Fitting a minibinder to an SCP2 domain-containing protein

How does a small protein grip a surface made largely of methionines, aliphatic side chains and aromatic rings? Such groups offer few hydrogen bonds, and any polar atom buried among them pays for the water it leaves behind. That is the problem posed by this site on an SCP2 domain-containing protein from Gammaproteobacteria.

The target: MKFWFLLLILGWRMRWLANHNDAFKEKLEEKDTVLQFRTESAKVARYYIIRDQKVKPCAGLHPKPNMCMSFKDAEYAYRTIMNASKDKMAFMKGMGSKEIVVTGEAQEMMWFMSLIKFFPPKKKKK

The starting binder, 64 residues in three helices: MDEILKGIALALMKAMFINFLQQNKNAKPSKKQKKIMKEFYDIMKEFLEDSGDDEALEFLKSLA

In silico complex, binder last:
């Protein structure tokens, strides 16, 4: 599996949530923003337009994203994401060496973190 | 698929939180910035407790 596939899953999950989860949809109220994910070379790049309480996944680079997360390359991105629970230093090292770069305003990052809580499937009741 | 979604969520949470800490490490924080920092910390703590990631939770506590 590749970084490209992870970005497809990310887009699919957000769009599904916007259509099927009222709490998630409420978090999109009045938002008009663009979330960019990419590699340095842009060999893998997808962005997500969030507007009118909908999520539109798109291929490529947006000229002015509100938030951007960039990885050195696709293999590095895939390994780092999939090992996030096992290697607590990977993100610290990658961001310190600028192999992982995140840009965006603090309010946008806080808002996006409030969405991430919805990404794991809900646990079933007892 | 559940594991992939959990992995993506954890990775994004870590990236956002670490980026926020690096951008605010020199801060004379305003009241607004202190509120934002507390919100970041609380969200991350709750997420890590729910996911059962003890190593990440220990790291988060070391930053407090």
């Amino acid at each position: 599996m590749k970084f490209w596939f992870l970005l497809l899953i990310l887009g699919w999950r957000m769009r599904w949530l916007a259509n099927h989860n009222d709490a998630f949809k409420e978090k999109l109220e009045e938002k008009d923003t663009v979330l960019q994910f990419r590699t340095e070379s842009a060999k893998v790049a997808r962005y997500y337009i969030i507007r009118d309480q909908k999520v539109k996944p798109c291929a490529g680079l947006h000229p002015k994203p509100n938030m951007c997360m960039s990885f050195k390359d696709a293999e590095y991105a895939y390994r780092t994401i999939m090992n996030a629970s096992k290697d607590k230093m990977a993100f610290m090292k990658g961001m310190g060496s600028k192999e992982i770069v995140v840009t965006g305003e603090a309010q946008e990052m806080m808002w996006f973190m409030s969405l991430i809580k919805f990404f794991p499937p809900k646990k079933k009741k007892k | 698929m559940d594991e992939i979604l959990k992995g993506i969520a954890l990775a994004l949470m870590k990236a956002m939180f670490i980026n926020f800490l690096q951008q605010n490490k020199n801060a004379k924080p305003s009241k607004k910035q202190k509120k934002i920092m507390k919100e970041f910390y609380d969200i991350m703590k709750e997420f890590l407790e729910d996911s059962g990631d003890d190593e990440a939770l220990e790291f988060l506590k070391s930053l407090a």

Structures and changes in binding all come from computer prediction, not from laboratory measurement. Each mutant is made from, and compared with, the parent, meaning the best design so far. Swaps are always in the binder, and target residues are marked as such.

Q: Ile4 and Ala11 lie in the first helix, Ile4 against target Ile9 and Ala11 against target Ile81 and Phe91. What does Ile4Met + Ala11Ser do?

A: The modelled interaction is about unchanged, so the parent stays. Met4 also reaches target Phe5, Leu6 and Met82, and Ser11 hydrogen-bonds to the backbone of target Ile81. Binder Lys6 leaves target Pro120, which may offset these additions.

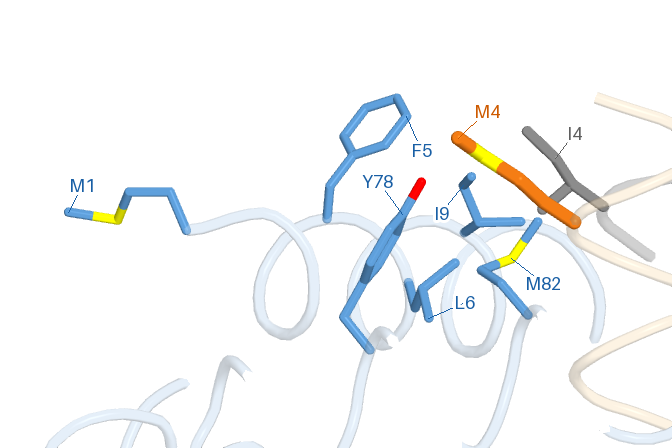
Ile4Met near target Phe5, Leu6, Ile9 and Met82, with the old side chain gray, the new one orange and target residues blue. These views use one predicted model apiece and draw its polar contacts as dashes; a bond that most other predictions lack is treated as absent in the text.

Q: Ala9 rests on target Pro120, while Glu55 in the third helix grazes target Ser85, Lys86 and Lys88. How does Ala9Val + Glu55Arg fare?

A: It underperforms in silico, with no reliable placement on the target. Branched valine may crowd the proline, or arginine may be repelled by the lysines.

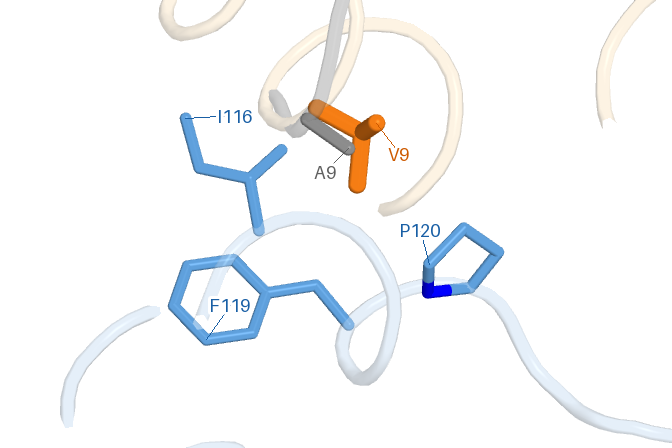
Ala9Val beside target Ile116, Phe119 and Pro120.

Q: Phe40, in the second helix, covers target Met109, Met110 and Met113. With Ala11 still against target Ile81 and Phe91, what comes of Ala11Ser + Phe40Met?

A: A large predicted gain, and this mutant becomes the parent. Ser11 again bonds to the target Ile81 backbone, and Met40 keeps the ring's partners. A flexible chain may fit among methionines better than a rigid ring, though neither swap is tested alone.

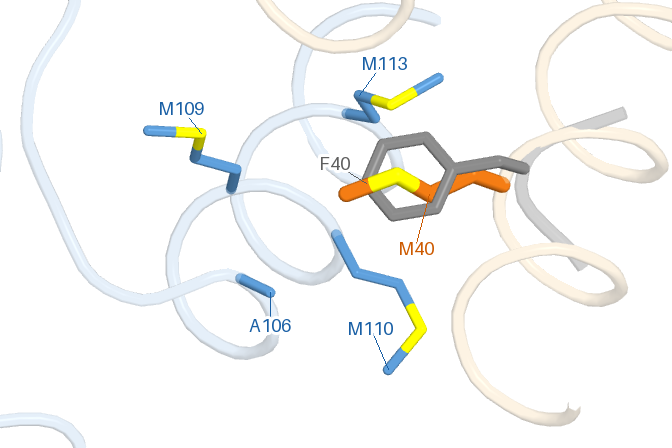
Phe40Met among target Ala106, Met109, Met110 and Met113.

Q: Leu12 nestles among target Phe37, Phe112, Ile116 and Phe119, and Asp50 has no lasting contact. What about Leu12Arg + Asp50Ser?

A: The modelled interaction gets much weaker, and no dependable complex emerges. Putting a charge in so oily a pocket is the likely cost.

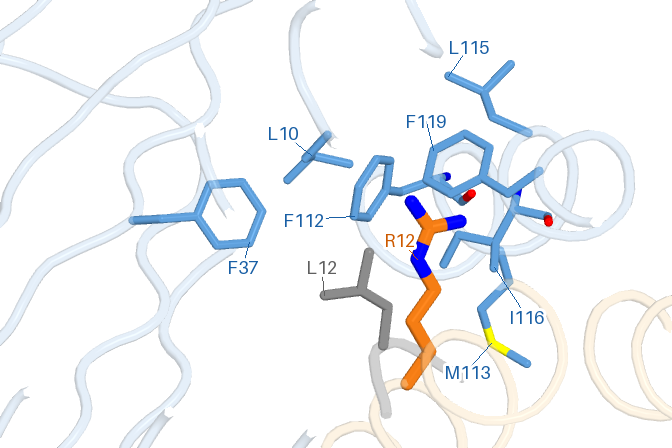
Leu12Arg overlaid on the parent's pose, near target Phe37, Phe112, Ile116 and Phe119.

Q: Ile4 now touches target Ile9 and Met82, and loop residue Asp53 forms a salt bridge with target Lys88. What follows from Ile4Leu + Asp53Ser?

A: A predicted loss. Leu4 keeps the same partners, but neutral Ser53 gives up the salt bridge, a plausible cause.

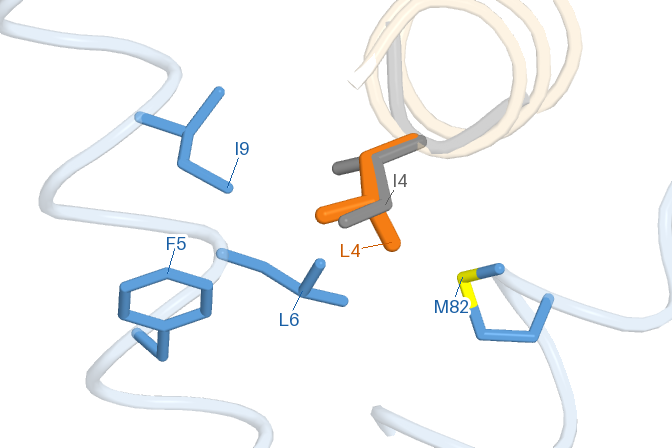
Ile4Leu near target Phe5, Leu6, Ile9 and Met82.

Q: Asn19, in the first helix, sits against target Met95, Val102 and Met109, while Asp50 has no steady partner. How does Asn19Leu + Asp50Glu compare?

A: It is predicted to weaken binding greatly. Leu19 loses target Met95, binder Met40 loses target Met109, and Glu50 only brushes target Lys123. Despite the nonpolar neighbors, a compact amide may suit this spot better.

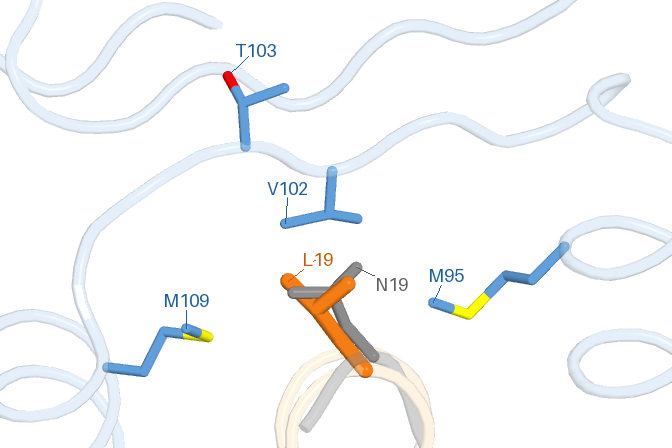
Asn19Leu near target Met95, Val102, Thr103 and Met109.

Q: Asp2 touches target Pro121, and Asn19 has those same neighbors. What does Asp2Ser + Asn19Tyr bring?

A: A large predicted loss. Ser2 keeps the proline, and Tyr19 bonds to the backbone of target Gly104. Yet Tyr19 loses target Met95 and binder Met40 loses target Met109, as happens with leucine, suggesting that a bigger side chain disturbs the packing.

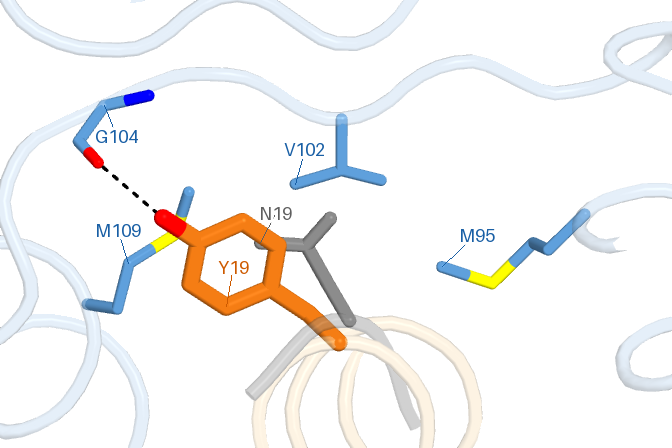
Asn19Tyr near target Met95, Val102, Gly104 and Met109.

Q: Gly7, within the first helix, lies just within reach of target Ile81 and Ala84, and Asp2 touches target Pro121. What happens with Asp2Ser + Gly7Lys?

A: The modelled interaction gets stronger, and both swaps enter the parent. Lys7 leans on target Met82 and bonds to its backbone, and replacing glycine may also steady the helix. Ser2's presence here makes Tyr19 the likelier source of the preceding loss.

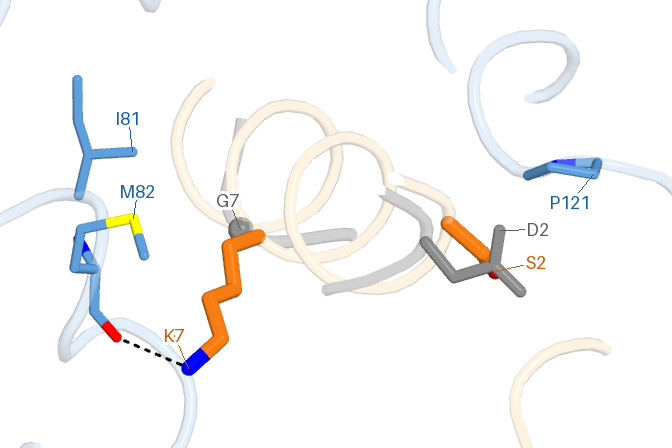
Gly7Lys and Asp2Ser, with target Ile81, Met82 and Pro121.

Q: Ile4 contacts target Ile9, and Phe20 contacts target Ala106. Where does Ile4Met + Phe20Gln lead?

A: This mutant outperforms the parent in silico and replaces it. Met4 spreads across target Phe5, Leu6 and Ile9, while Gln20 hardly meets the alanine. Since Met4 brings no net gain in its earlier pairing, the glutamine or the changed background may matter.

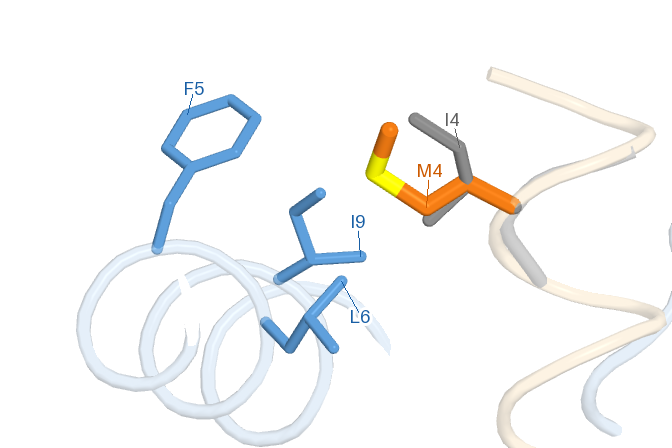
Ile4Met against target Phe5, Leu6 and Ile9.

Q: Met40 spans target Met109, Met110 and Met113, and Phe59 in the third helix lies on target Lys88 and Met89. What is the effect of Met40Val + Phe59Tyr?

A: Predicted binding falls sharply. Val40 no longer reaches target Met109, and Tyr59 leaves both partners, merely skimming target Met92. A side chain that is too short, an awkward hydroxyl, or both could be responsible.

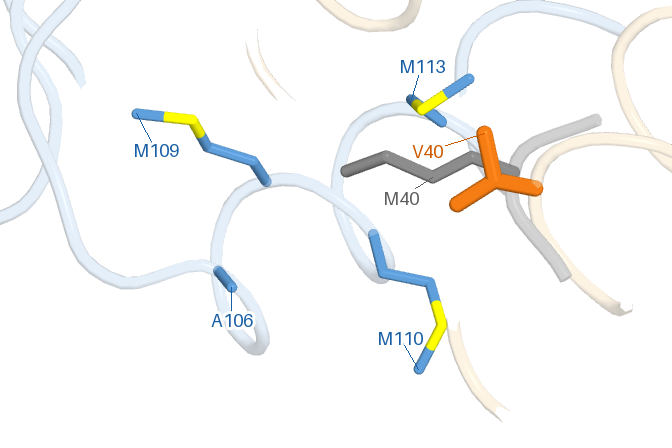
Met40Val near target Ala106, Met109, Met110 and Met113.

Q: Met1 touches target Ile9, Gln22 bonds to the backbone of target Met92, and Leu63 grazes that methionine. How does Met1Ile + Gln22Asp + Leu63Glu do?

A: It underperforms badly in silico. Ile1 holds its contact, but both acids disengage. Aspartate is shorter than glutamine and cannot donate a hydrogen bond, which may explain part of the loss.

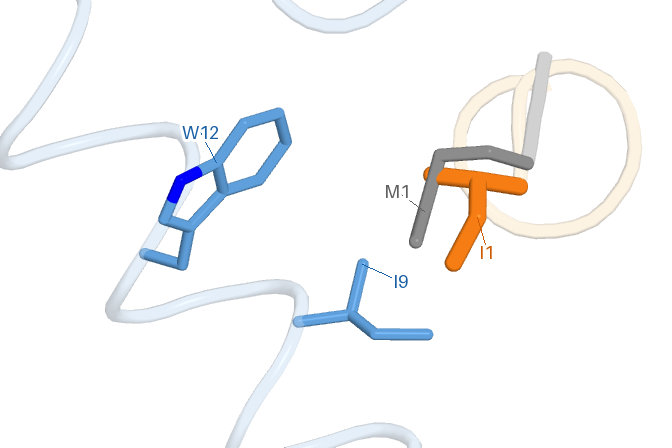
Met1Ile beside target Ile9 and Trp12.

Q: Phe17 only skims target Met113, while Gln23 and loop residue Ala27 have no regular partners. What does Phe17Tyr + Gln23Arg + Ala27Gln change?

A: It gives a predicted gain, and all three swaps are carried forward. Arg23 bonds to the backbones of target Val102 and Gly104 and lies along target Met109. Tyr17 and Gln27 add no contacts, but binder Ile18 and Leu63 settle onto target Met92, so the source of the gain is uncertain.

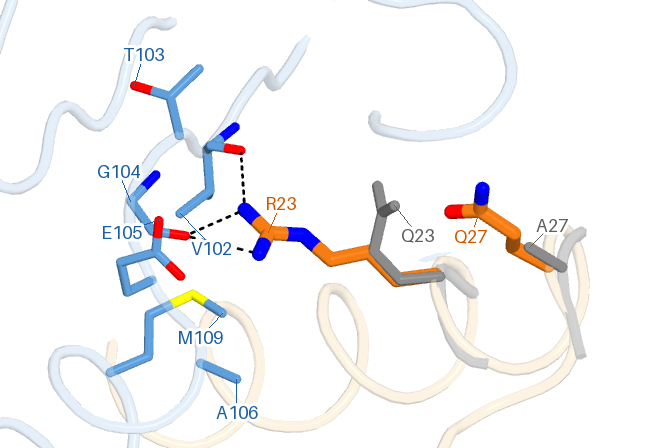
Gln23Arg and Ala27Gln, with target Val102 through Ala106 and Met109.

Q: Met13 stretches over target Met113, Ile116 and Lys117, and Gln33 makes no stable contact. And Met13Leu + Gln33Ser?

A: The modelled interaction gets weaker. Leu13 misses target Lys117, and binder Met16 loses target Val102. Contacts also form elsewhere, but methionine's reach may be what is missing.

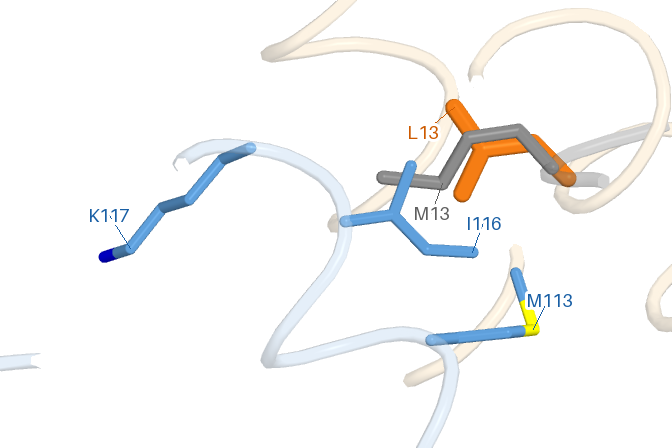
Met13Leu near target Met113, Ile116 and Lys117.

Q: Asn19 now meets target Met95 and Val102, while Leu48 in the second helix has no consistent target contact. What results from Asn19Leu + Leu48Ala?

A: A large predicted loss. The binder shifts position, Leu19 loses hold of the target, and binder Met4 leaves target Phe5 and Leu6. This fits the other swaps at position 19, although trimming Leu48 could also loosen the binder's own fold.

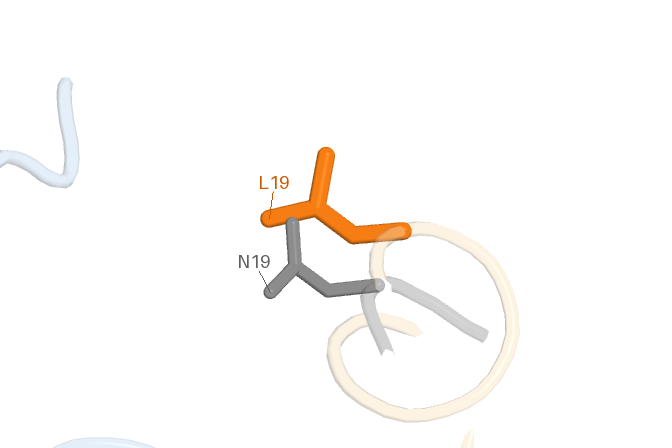
Asn19Leu, with the parent overlaid on the mutant's pose and no target residue near enough to draw.

Q: Lys7 rests on target Met82, Tyr17 grazes target Met113, and Phe59 lies on target Lys88 and Met89. How does Lys7Glu + Tyr17Gln + Phe59Tyr perform?

A: Far below the parent in silico, and with no trustworthy pose to show why. Tyr59 appears in another large loss, which makes it a suspect without isolating it.

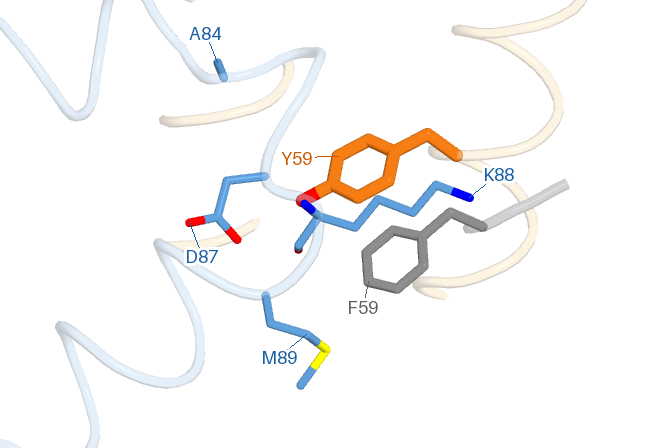
Phe59Tyr overlaid on the parent's pose, near target Ala84, Asp87, Lys88 and Met89.

Q: Ile8 touches target Leu6 and Ile9, and Leu12 fills the pocket by target Phe37 and Phe112. Lys14 lies on target Phe91 and bonds to the target Ala84 backbone. What does Ile8Gly + Leu12Thr + Lys14Val do?

A: It is predicted to weaken binding severely, leaving the binder's position uncertain. Together the swaps remove nonpolar bulk, a hydrogen bond donor and probably some helix stability.

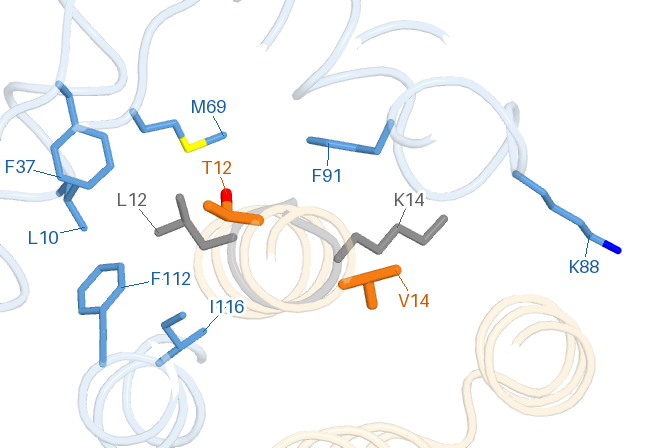
Leu12Thr and Lys14Val overlaid on the parent's pose, near target Phe37, Phe91, Phe112 and Ile116.

Q: Leu5 contacts target Ile9, Arg13 and Pro121. Arg23 bonds to the target backbone at Val102 and Gly104 and touches target Met109. What about Leu5Ile + Arg23Ile?

A: Predicted binding holds about level, and the parent is kept. Ile5 retains target Arg13 and trades its other partners for target Phe119, while Ile23 disengages. Arg23's hydrogen bonds therefore seem dispensable, unless other changes compensate.

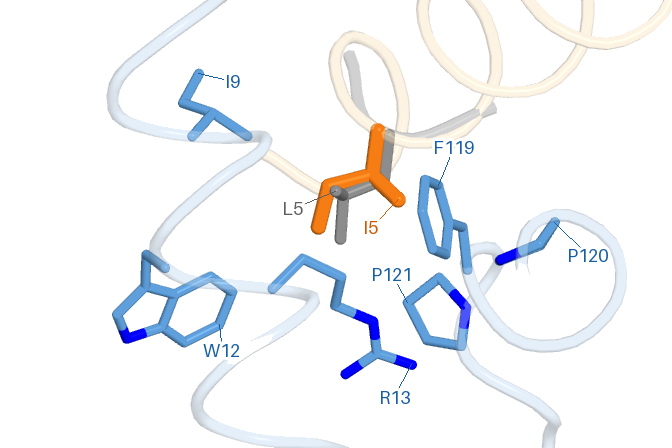
Leu5Ile near target Ile9, Arg13, Phe119 and Pro121.

Q: Leu5 has those same partners, Gln22 bonds to the target Met92 backbone, and Phe47 in the second helix covers target Lys117 and Pro120. What comes of Leu5Phe + Gln22Arg + Phe47Leu?

A: The modelled interaction gets far weaker, and no convincing pose appears. A ring may be too bulky at position 5, but either other swap could also break a useful contact.

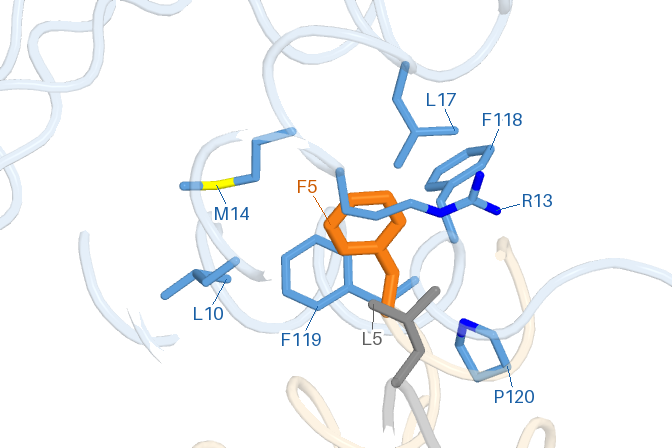
Leu5Phe overlaid on the parent's pose, near target Leu10, Arg13, Phe119 and Pro120.

The best design overall carries Asp2Ser + Ile4Met + Gly7Lys + Ala11Ser + Phe17Tyr + Phe20Gln + Gln23Arg + Ala27Gln + Phe40Met. It far outperforms the starting binder in silico, with a confidently predicted interface.

Its sequence: MSEMLKKIALSLMKAMYINQLQRNKNQKPSKKQKKIMKEMYDIMKEFLEDSGDDEALEFLKSLA

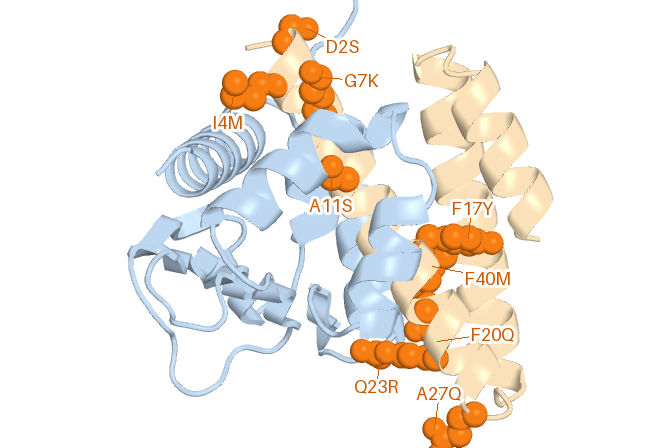
The final complex, with the target pale blue, the binder pale orange and side chains that differ from the start as orange spheres.

What, then, does this target want? The predictions favor a first helix with a nonpolar face: binder Ile8, Leu12, Met13 and Met16, with Leu12 among the target's phenylalanines and a small residue at position 9. They favor methionine at binder position 40, against target Met109, Met110 and Met113, and retain Phe47 and Phe59 on the flanks. Position 5 appears to accept leucine or isoleucine.

The favored polar residues are precisely placed. Binder Ser11, Lys14 and Gln22 bond to the target backbone, and compact Asn19 fits beside target Met95 and Val102. An acidic side chain near target Lys88 also appears useful.

The predictions argue against charged or small polar residues at binder position 12, leucine or tyrosine at 19, charges at 22, shorter side chains at 13 and 40, and tyrosine at 59. Every mutant combines swaps, so these preferences are inferences, best supported at position 19, where the loss recurs with different partners.